# Side-chain changes in a nanobody against a bacterial thioesterase domain

The target is a bacterial thioesterase domain-containing protein. The site modelled for the starting nanobody lies across several of its strands and their neighbouring loops, and mixes charged side chains with nonpolar patches.

Target sequence: MDYLENARRIFKEDYFATEAAGIVIDEVEPGYAKCTMPLGKIHKNAAGNVMGGAVFTLADFAFGVAANTEERVSTVSLTSEIRFIGFSKGSVLTAEARRIREGKSVAFYDVEVCDDLGTVVAKVAMTGARKVFQA

Starting nanobody: EVQLVESGGGLVQPGGSLRLSCAASGFTVSSGYVSWVRQAPGKGLEWVSYIYGPNGQINYADSVKGRFTISRDNSKNTLYLQMNSLRAEDTASYYCARPGEKGSPRVVWGQGTLVTVSS

Folding the sequences together gives this model.
Amino acid sequence: MDYLENARRIFKEDYFATEAAGIVIDEVEPGYAKCTMPLGKIHKNAAGNVMGGAVFTLADFAFGVAANTEERVSTVSLTSEIRFIGFSKGSVLTAEARRIREGKSVAFYDVEVCDDLGTVVAKVAMTGARKVFQA
Amino acid sequence: EVQLVESGGGLVQPGGSLRLSCAASGFTVSSGYVSWVRQAPGKGLEWVSYIYGPNGQINYADSVKGRFTISRDNSKNTLYLQMNSLRAEDTASYYCARPGEKGSPRVVWGQGTLVTVSS
């Protein structure tokens, strides 16, 4: 199965992430995703700093991609805790979502967001609610 | 393993030109974001330019717009930075950088190449 092409097809209609924020999916495996977001004016506040909401949008999208690689599984966010660690002066943010543990109905993920200057921008702890469907 | 090797730095007079190269291995320059970043002596890192491999989208820092041109040669897996109308404030070590692969550092850096713009 080509997880990357499948994710790009499924998530292309998440327009807030893909069109408004400009997030692209670069790598996908079960329980893992890497997504990137180029930084433009729409991602920055009036002081010229990257908005926290834009950072979270990238992290949340990466989580959704990583946690929804199986045909009969739907995973949605239940809780998220974001820690904003560093201010980016870079031009591209990268989010890596990694599964920590997965049960029948709950999954735990970490997402780390860094920029192209090596700045750690945020770390996010995600809990997802899982549903497994019968065909 | 992803590796980036910069070359082409040197001493140049104001108004001069240099072309920097970044040879990539372990990934293709057509697959994602690859950036030029510089660090002036005693200063922090400053983003200069990127190219997004899949569609060729390019962007520049305001400080270099109109003077620097990023390009690539996919057959040689190499990124370039053509620097024209060089100024003293362009003096820096220049690095190419990209996001690391799974199981790698968050950002992969080259060793850098020094550009000195001086009379």

All structures and binding effects described here come from computation, not from laboratory measurement. Numbering is sequential along each chain and follows no antibody scheme. Each trial mutates the baseline, the best nanobody so far.

## Trial 1: Gly100→Glu

The Gly100→Glu variant shows greatly reduced predicted binding and is not kept. In the baseline, this CDR3 glycine makes a backbone hydrogen bond to target Lys34. The variant has no reliable pose, so the cause is uncertain, but glutamate may crowd the site or restrict a backbone shape that glycine allows.

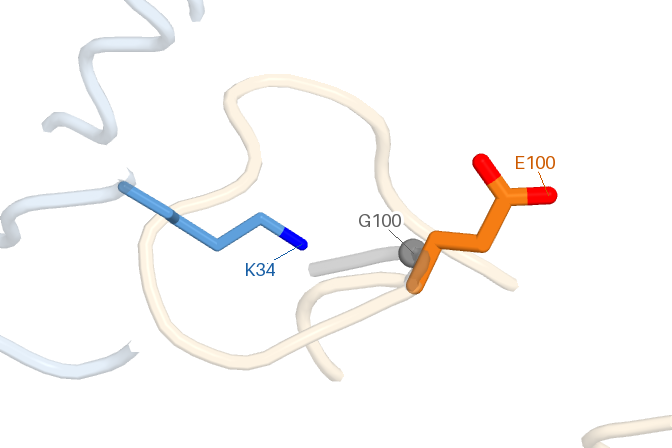
Gly100→Glu overlaid on the baseline pose near target Lys34, with the old side chain gray, the new one orange and target residues blue. Each close-up shows one of several predicted models, with close polar atoms joined by dashes; a bond that most other predictions lack is treated as absent in the text.

## Trial 2: Tyr33→Ile, Glu101→Val and Arg106→His

Compared with the baseline, Tyr33→Ile, Glu101→Val and Arg106→His together are predicted to reduce affinity sharply, and none is retained. Tyr33 in CDR1 packs against target Thr36, Pro38 and Val92. In CDR3, Glu101 lies near the like-charged target Glu27, while Arg106 forms a salt bridge with target Glu112. Valine should relieve the repulsion and histidine probably gives up the bridge, but the variant cannot be placed dependably and the effects cannot be separated.

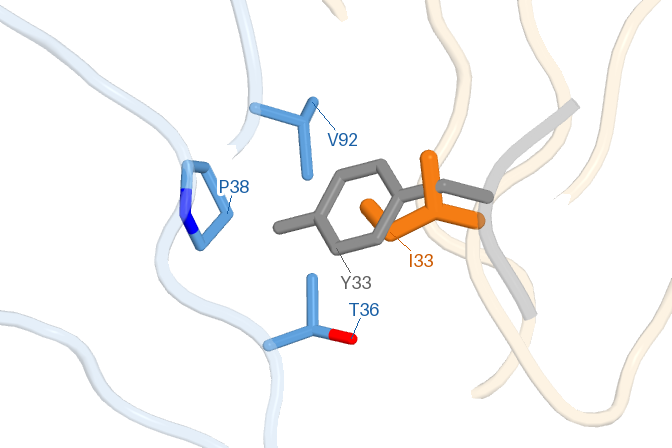
Tyr33→Ile with target Thr36, Pro38 and Val92.

## Trial 3: Val107→Pro

Put simply, Val107→Pro is predicted to make the nanobody stick much more tightly, and it enters the baseline. Valine at this CDR3 position rests on target Gly118, whereas proline also reaches Asp116. New backbone hydrogen bonds link binder Glu101 and Ser104 to target Lys34, and binder Gly103 to target Tyr32. The proline ring plausibly holds the loop in a shape that suits these strands.

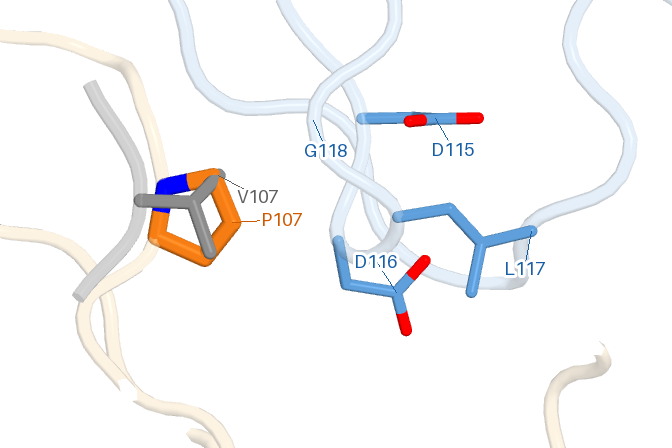
Val107→Pro beside target residues Asp115 to Gly118.

## Trial 4: Tyr50→Ser and Pro105→Thr

The variant with Tyr50→Ser and Pro105→Thr shows far weaker predicted binding and is discarded. In CDR2, Tyr50 packs against target Ser91 and Val92, while serine offers only a hydrogen bond to Ser91. In CDR3, Thr105 keeps proline's contacts and adds a hydrogen bond to target Glu112. Lost aromatic packing is a plausible cost, although neither mutation is tested alone.

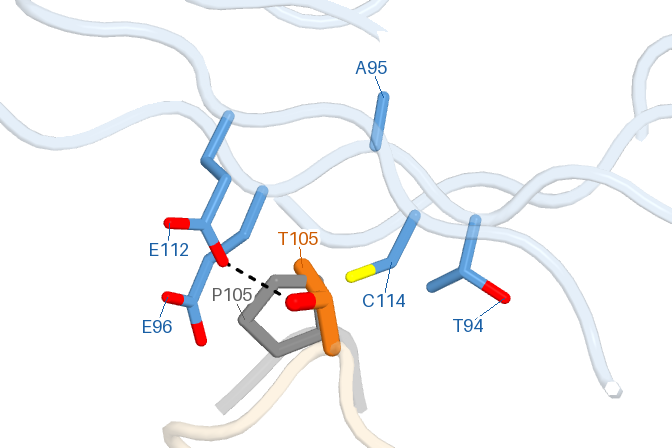
Pro105→Thr with target Thr94, Glu96, Glu112 and Cys114.

## Trial 5: Tyr33→Leu and Pro99→Leu

Tyr33→Leu with Pro99→Leu is predicted to lower affinity greatly, so the baseline stands. Tyr33 covers the target's Thr36, Pro38 and Val92 patch, and Pro99 in CDR3 only grazes target Thr36 and Thr94. Leucine could fit poorly at either position, but no trustworthy pose emerges to show which.

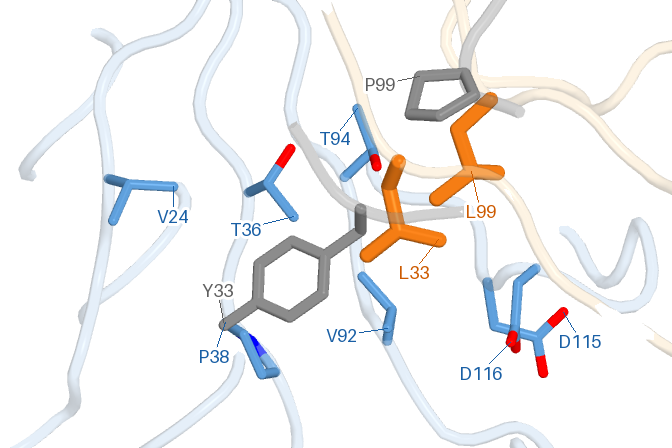
Tyr33→Leu and Pro99→Leu near target Thr36, Pro38, Val92 and Thr94.

## Trial 6: Ile58→Thr and Pro105→Ala

Ile58→Thr and Pro105→Ala make the nanobody stick more tightly in the model, and both are carried forward. Position 58 in CDR2 has no consistent target contact before or after. Ala105 keeps proline's packing against target Thr94, Glu112 and Cys114 but releases Glu96, and binder Lys102 loses packing against target Glu29. These contacts do not explain the gain, which cannot be assigned to either mutation.

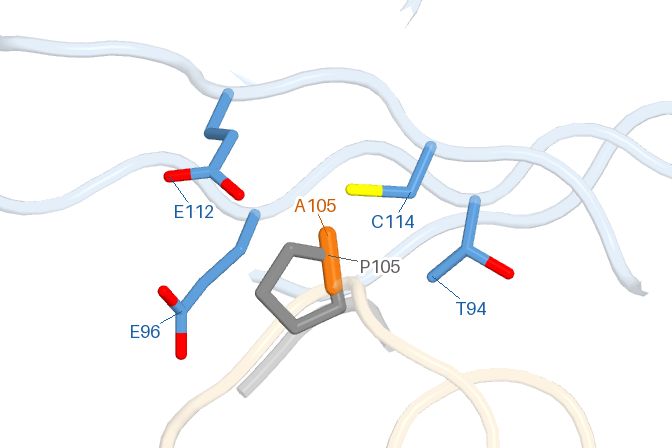
Pro105→Ala with target Thr94, Glu96, Glu112 and Cys114.

## Trial 7: Ser104→Lys and Ala105→Thr

The variant carrying Ser104→Lys and Ala105→Thr in CDR3 shows much poorer predicted binding and is dropped. Ser104 makes backbone hydrogen bonds to target Lys34 and Glu96, whereas lysine only brushes Glu96 despite its complementary charge. Thr105 loses alanine's packing, the pose shifts, and binder Gly103 loses its backbone bond to target Arg98. This stretch may lie too close to the target for larger side chains.

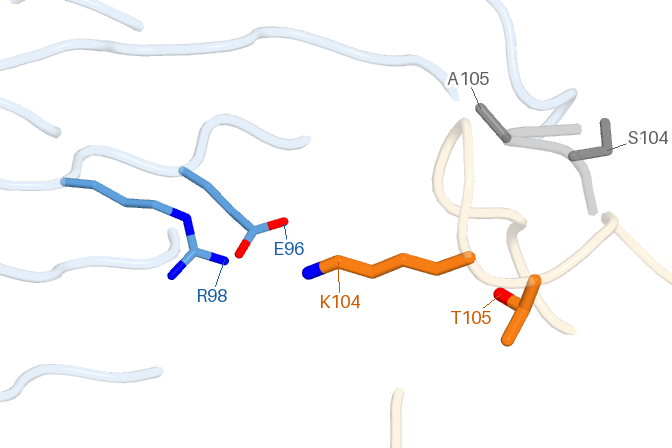
Ser104→Lys and Ala105→Thr near target Glu96 and Arg98, with the earlier binder overlaid on the new pose.

## Trial 8: Ala105→Ser and Pro107→Leu

Relative to the baseline, Ala105→Ser with Pro107→Leu is predicted to cut affinity steeply, and neither is adopted. Ser105 trades alanine's packing for hydrogen bonds to target Glu96 and Glu112. Leu107 keeps proline's contacts and adds target Leu117. The new contacts may be outweighed by the loss of proline's rigidity or the cost of stripping water from a hydroxyl.

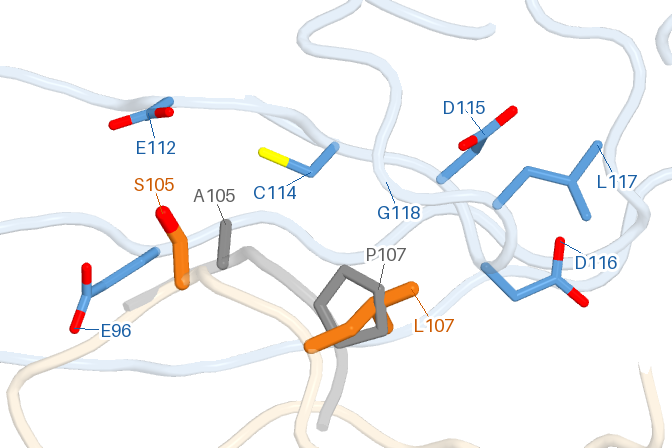
Ala105→Ser and Pro107→Leu with target Glu96, Glu112 and Cys114 to Gly118.

## Trial 9: Ala97→Phe and Arg106→Val

Ala97→Phe and Arg106→Val are expected to make the nanobody stick far less tightly, and the baseline is unchanged. Both CDR3 residues make only light contact in the baseline, Ala97 with target Asp116 and Arg106 with target Glu112, Cys114 and Val120. The variant yields no credible pose. A bulky ring at the loop's base, or a branched residue beside the proline, may distort CDR3.

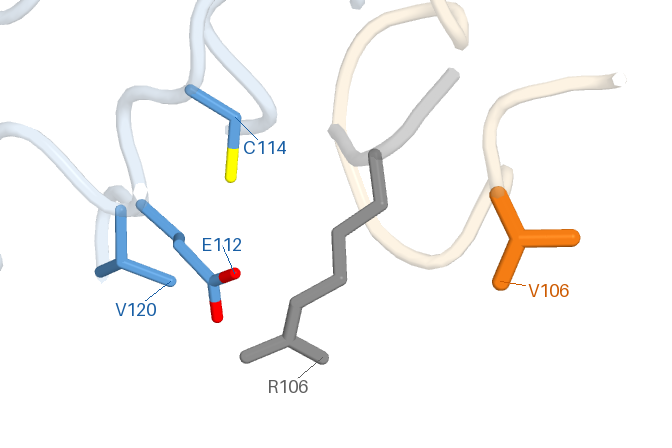
Arg106→Val overlaid on the baseline pose near target Glu112, Cys114 and Val120.

## Trial 10: Tyr33→Ile, Tyr52→Val and Pro99→Ala

The variant combining Tyr33→Ile, Tyr52→Val and Pro99→Ala shows improved predicted binding and becomes the baseline. Ile33 keeps tyrosine's contacts and adds target Val24 and Met37. Position 52 in CDR2 moves from target Val24 to Pro38, while Ala99, like proline, touches only lightly.

Binder Ser31 gains a backbone hydrogen bond to target Arg8, and binder Tyr50 bonds to the backbone of target Leu39, although binder Trp47 and Gly103 lose bonds to target Ser91 and Arg98, respectively. Smaller side chains may let CDR1 and CDR2 settle closer. Ile33 also appears in trial 2, so it is no guarantee of improvement.

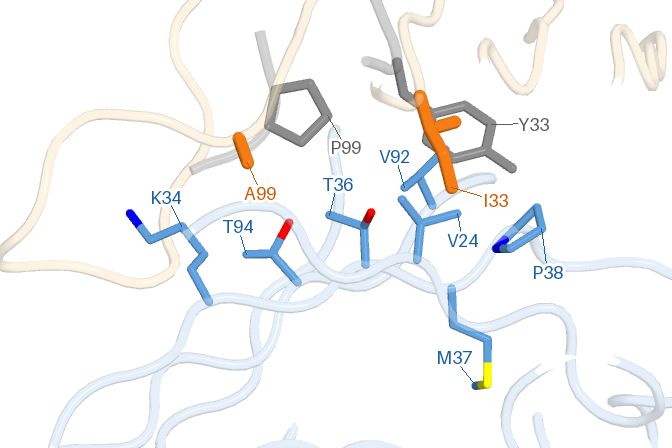
Tyr33→Ile and Pro99→Ala with target Val24, Lys34, Thr36, Met37, Pro38, Val92 and Thr94.

## Trial 11: Ser31→Leu

Ser31→Leu is predicted to leave affinity about the same and is not carried forward. This CDR1 position bonds to target Arg8 through its backbone with either residue, which probably explains the tolerance. A new salt bridge between binder Arg98 and target Asp26 brings no clear benefit.

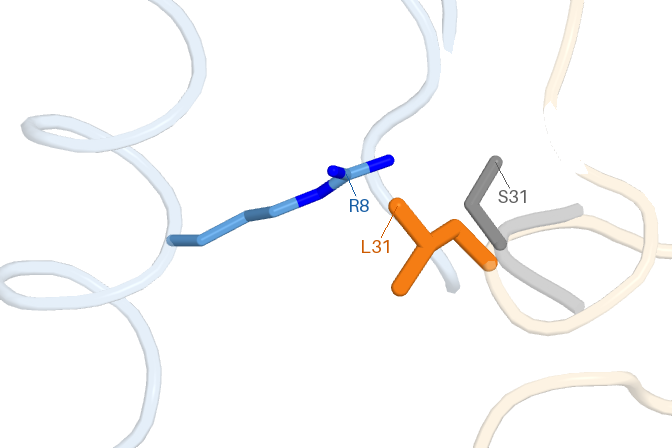
Ser31→Leu beside target Arg8.

## Trial 12: Ser104→Leu

In the model, Ser104→Leu makes the nanobody stick less tightly, so serine stays. The backbone bonds to target Lys34 and Glu96 survive, and binder Ala99 gains packing against target Thr94. However, binder Ala105 loses its packing against target Thr94 and Val113 and its backbone bond to Glu112. Leucine's bulk seems to disturb its neighbour, consistent with trial 7.

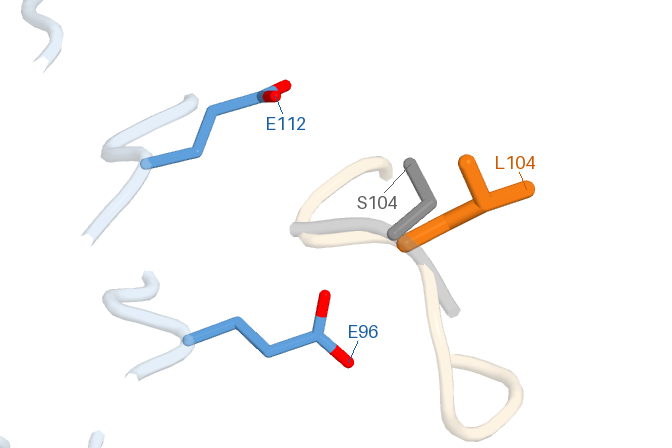
Ser104→Leu with target Glu96 and Glu112.

## Trial 13: Gly100→Glu, Lys102→Tyr and Pro107→Arg

The CDR3 variant with Gly100→Glu, Lys102→Tyr and Pro107→Arg shows severely reduced predicted binding and is set aside. Its pose is unresolved. Tyrosine cannot reproduce Lys102's salt bridge to target Glu29, and arginine replaces the rigid ring lying on target Asp116 and Gly118. Gly100→Glu is damaging alone in trial 1, so the cost of the other mutations is unknown.

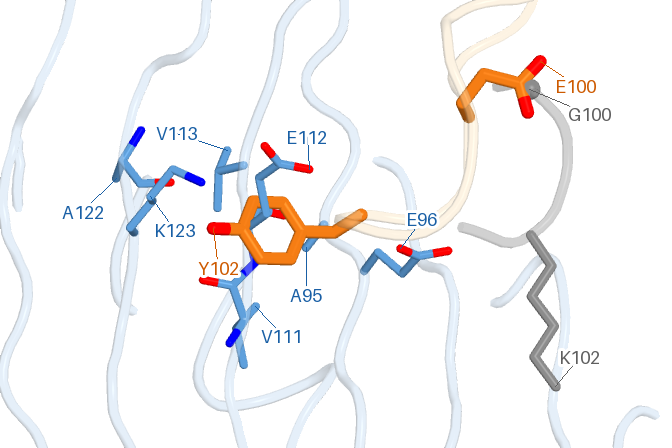
Gly100→Glu and Lys102→Tyr overlaid on the baseline pose, with target Glu96, Glu112, Val113 and Lys123.

## Trial 14: Val52→Tyr

Val52→Tyr, which restores the original residue, is predicted to reduce affinity greatly, and valine is retained. Tyrosine leaves target Pro38 and returns to Val24. Binder Ser31 loses its bond to target Arg8, and binder Tyr50 loses packing against target Leu39. This single change shows that Val52 matters alongside Ile33 and Ala99, probably because the larger ring prevents close approach.

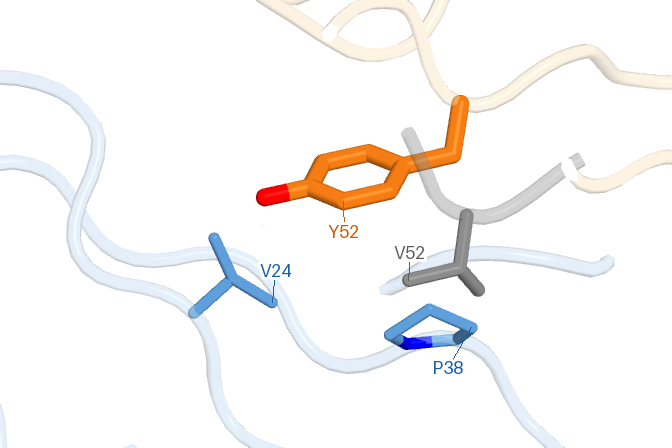
Val52→Tyr with target Val24 and Pro38.

## Trial 15: Ile33→Phe, Ser35→Ala and Ala99→Asp

Ile33→Phe, Ser35→Ala and Ala99→Asp are predicted to make the nanobody stick much less tightly, and none is kept. Alanine lacks the hydroxyl with which Ser35 in CDR1 bonds to target Asp116. Phenylalanine may crowd the patch around target Pro38, and aspartate may bury a charge near target Thr36 and Thr94. With no reliable pose, these explanations remain tentative.

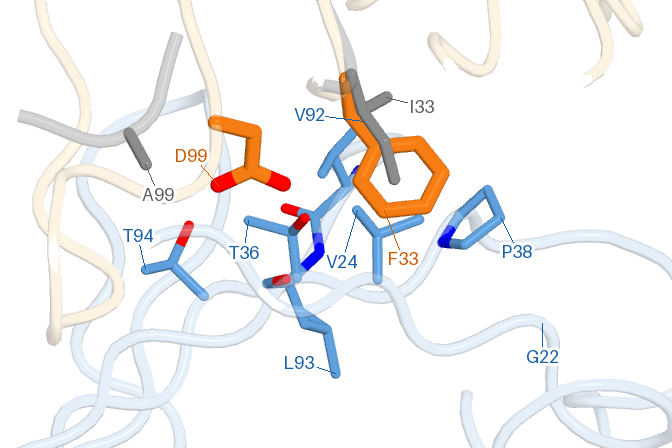
Ile33→Phe and Ala99→Asp overlaid on the baseline pose near target Val24, Thr36, Pro38, Val92 and Thr94.

## The resulting design

The best design is that of trial 10, carrying Tyr33→Ile, Tyr52→Val, Ile58→Thr, Pro99→Ala, Pro105→Ala and Val107→Pro. Its interface is modelled with confidence, and its predicted binding is far better than that of the starting nanobody.

Final sequence: EVQLVESGGGLVQPGGSLRLSCAASGFTVSSGIVSWVRQAPGKGLEWVSYIVGPNGQTNYADSVKGRFTISRDNSKNTLYLQMNSLRAEDTASYYCARAGEKGSARPVWGQGTLVTVSS

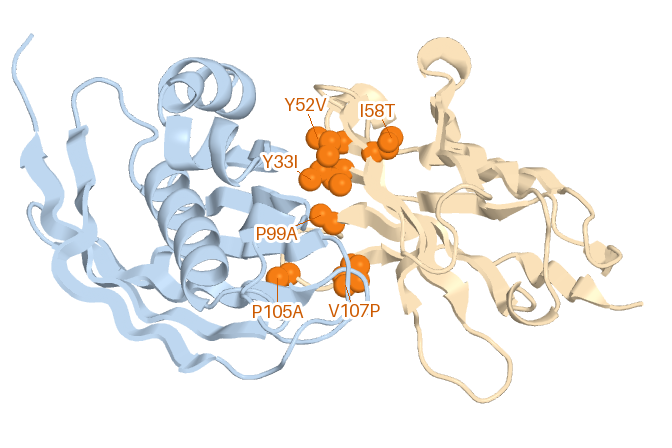
The final complex, with the target pale blue, the nanobody pale orange and side chains that differ from the start as orange spheres.

## What this target wants from a binder

The predictions favor a CDR3 that bonds through its backbone to target Lys34, Glu96 and Glu112. Single mutations support glycine at binder position 100, small serine at 104 and rigid proline at 107. The best design also places Ala105 against target Thr94 and Cys114, and pairs Lys102 with target Glu29.

Around target Pro38 and Val92, the predictions favor compact nonpolar side chains, with firmer evidence for binder Val52 than for Ile33, beside an aromatic Tyr50. Binder Ser35 bonds to target Asp116, while the untested framework residues Val37, Leu45 and Trp109 cover target Leu117. Binder position 31 tolerates either serine or leucine.

The changes to avoid are glutamate at binder position 100, bulk at 104 and tyrosine at 52 alongside Ile33. Serine or threonine at 105 and leucine or aspartate at 99 also fare poorly, though they are tested only in combination. Added contacts are no assurance of tighter predicted binding, and preserving the fit of the loops appears to matter more.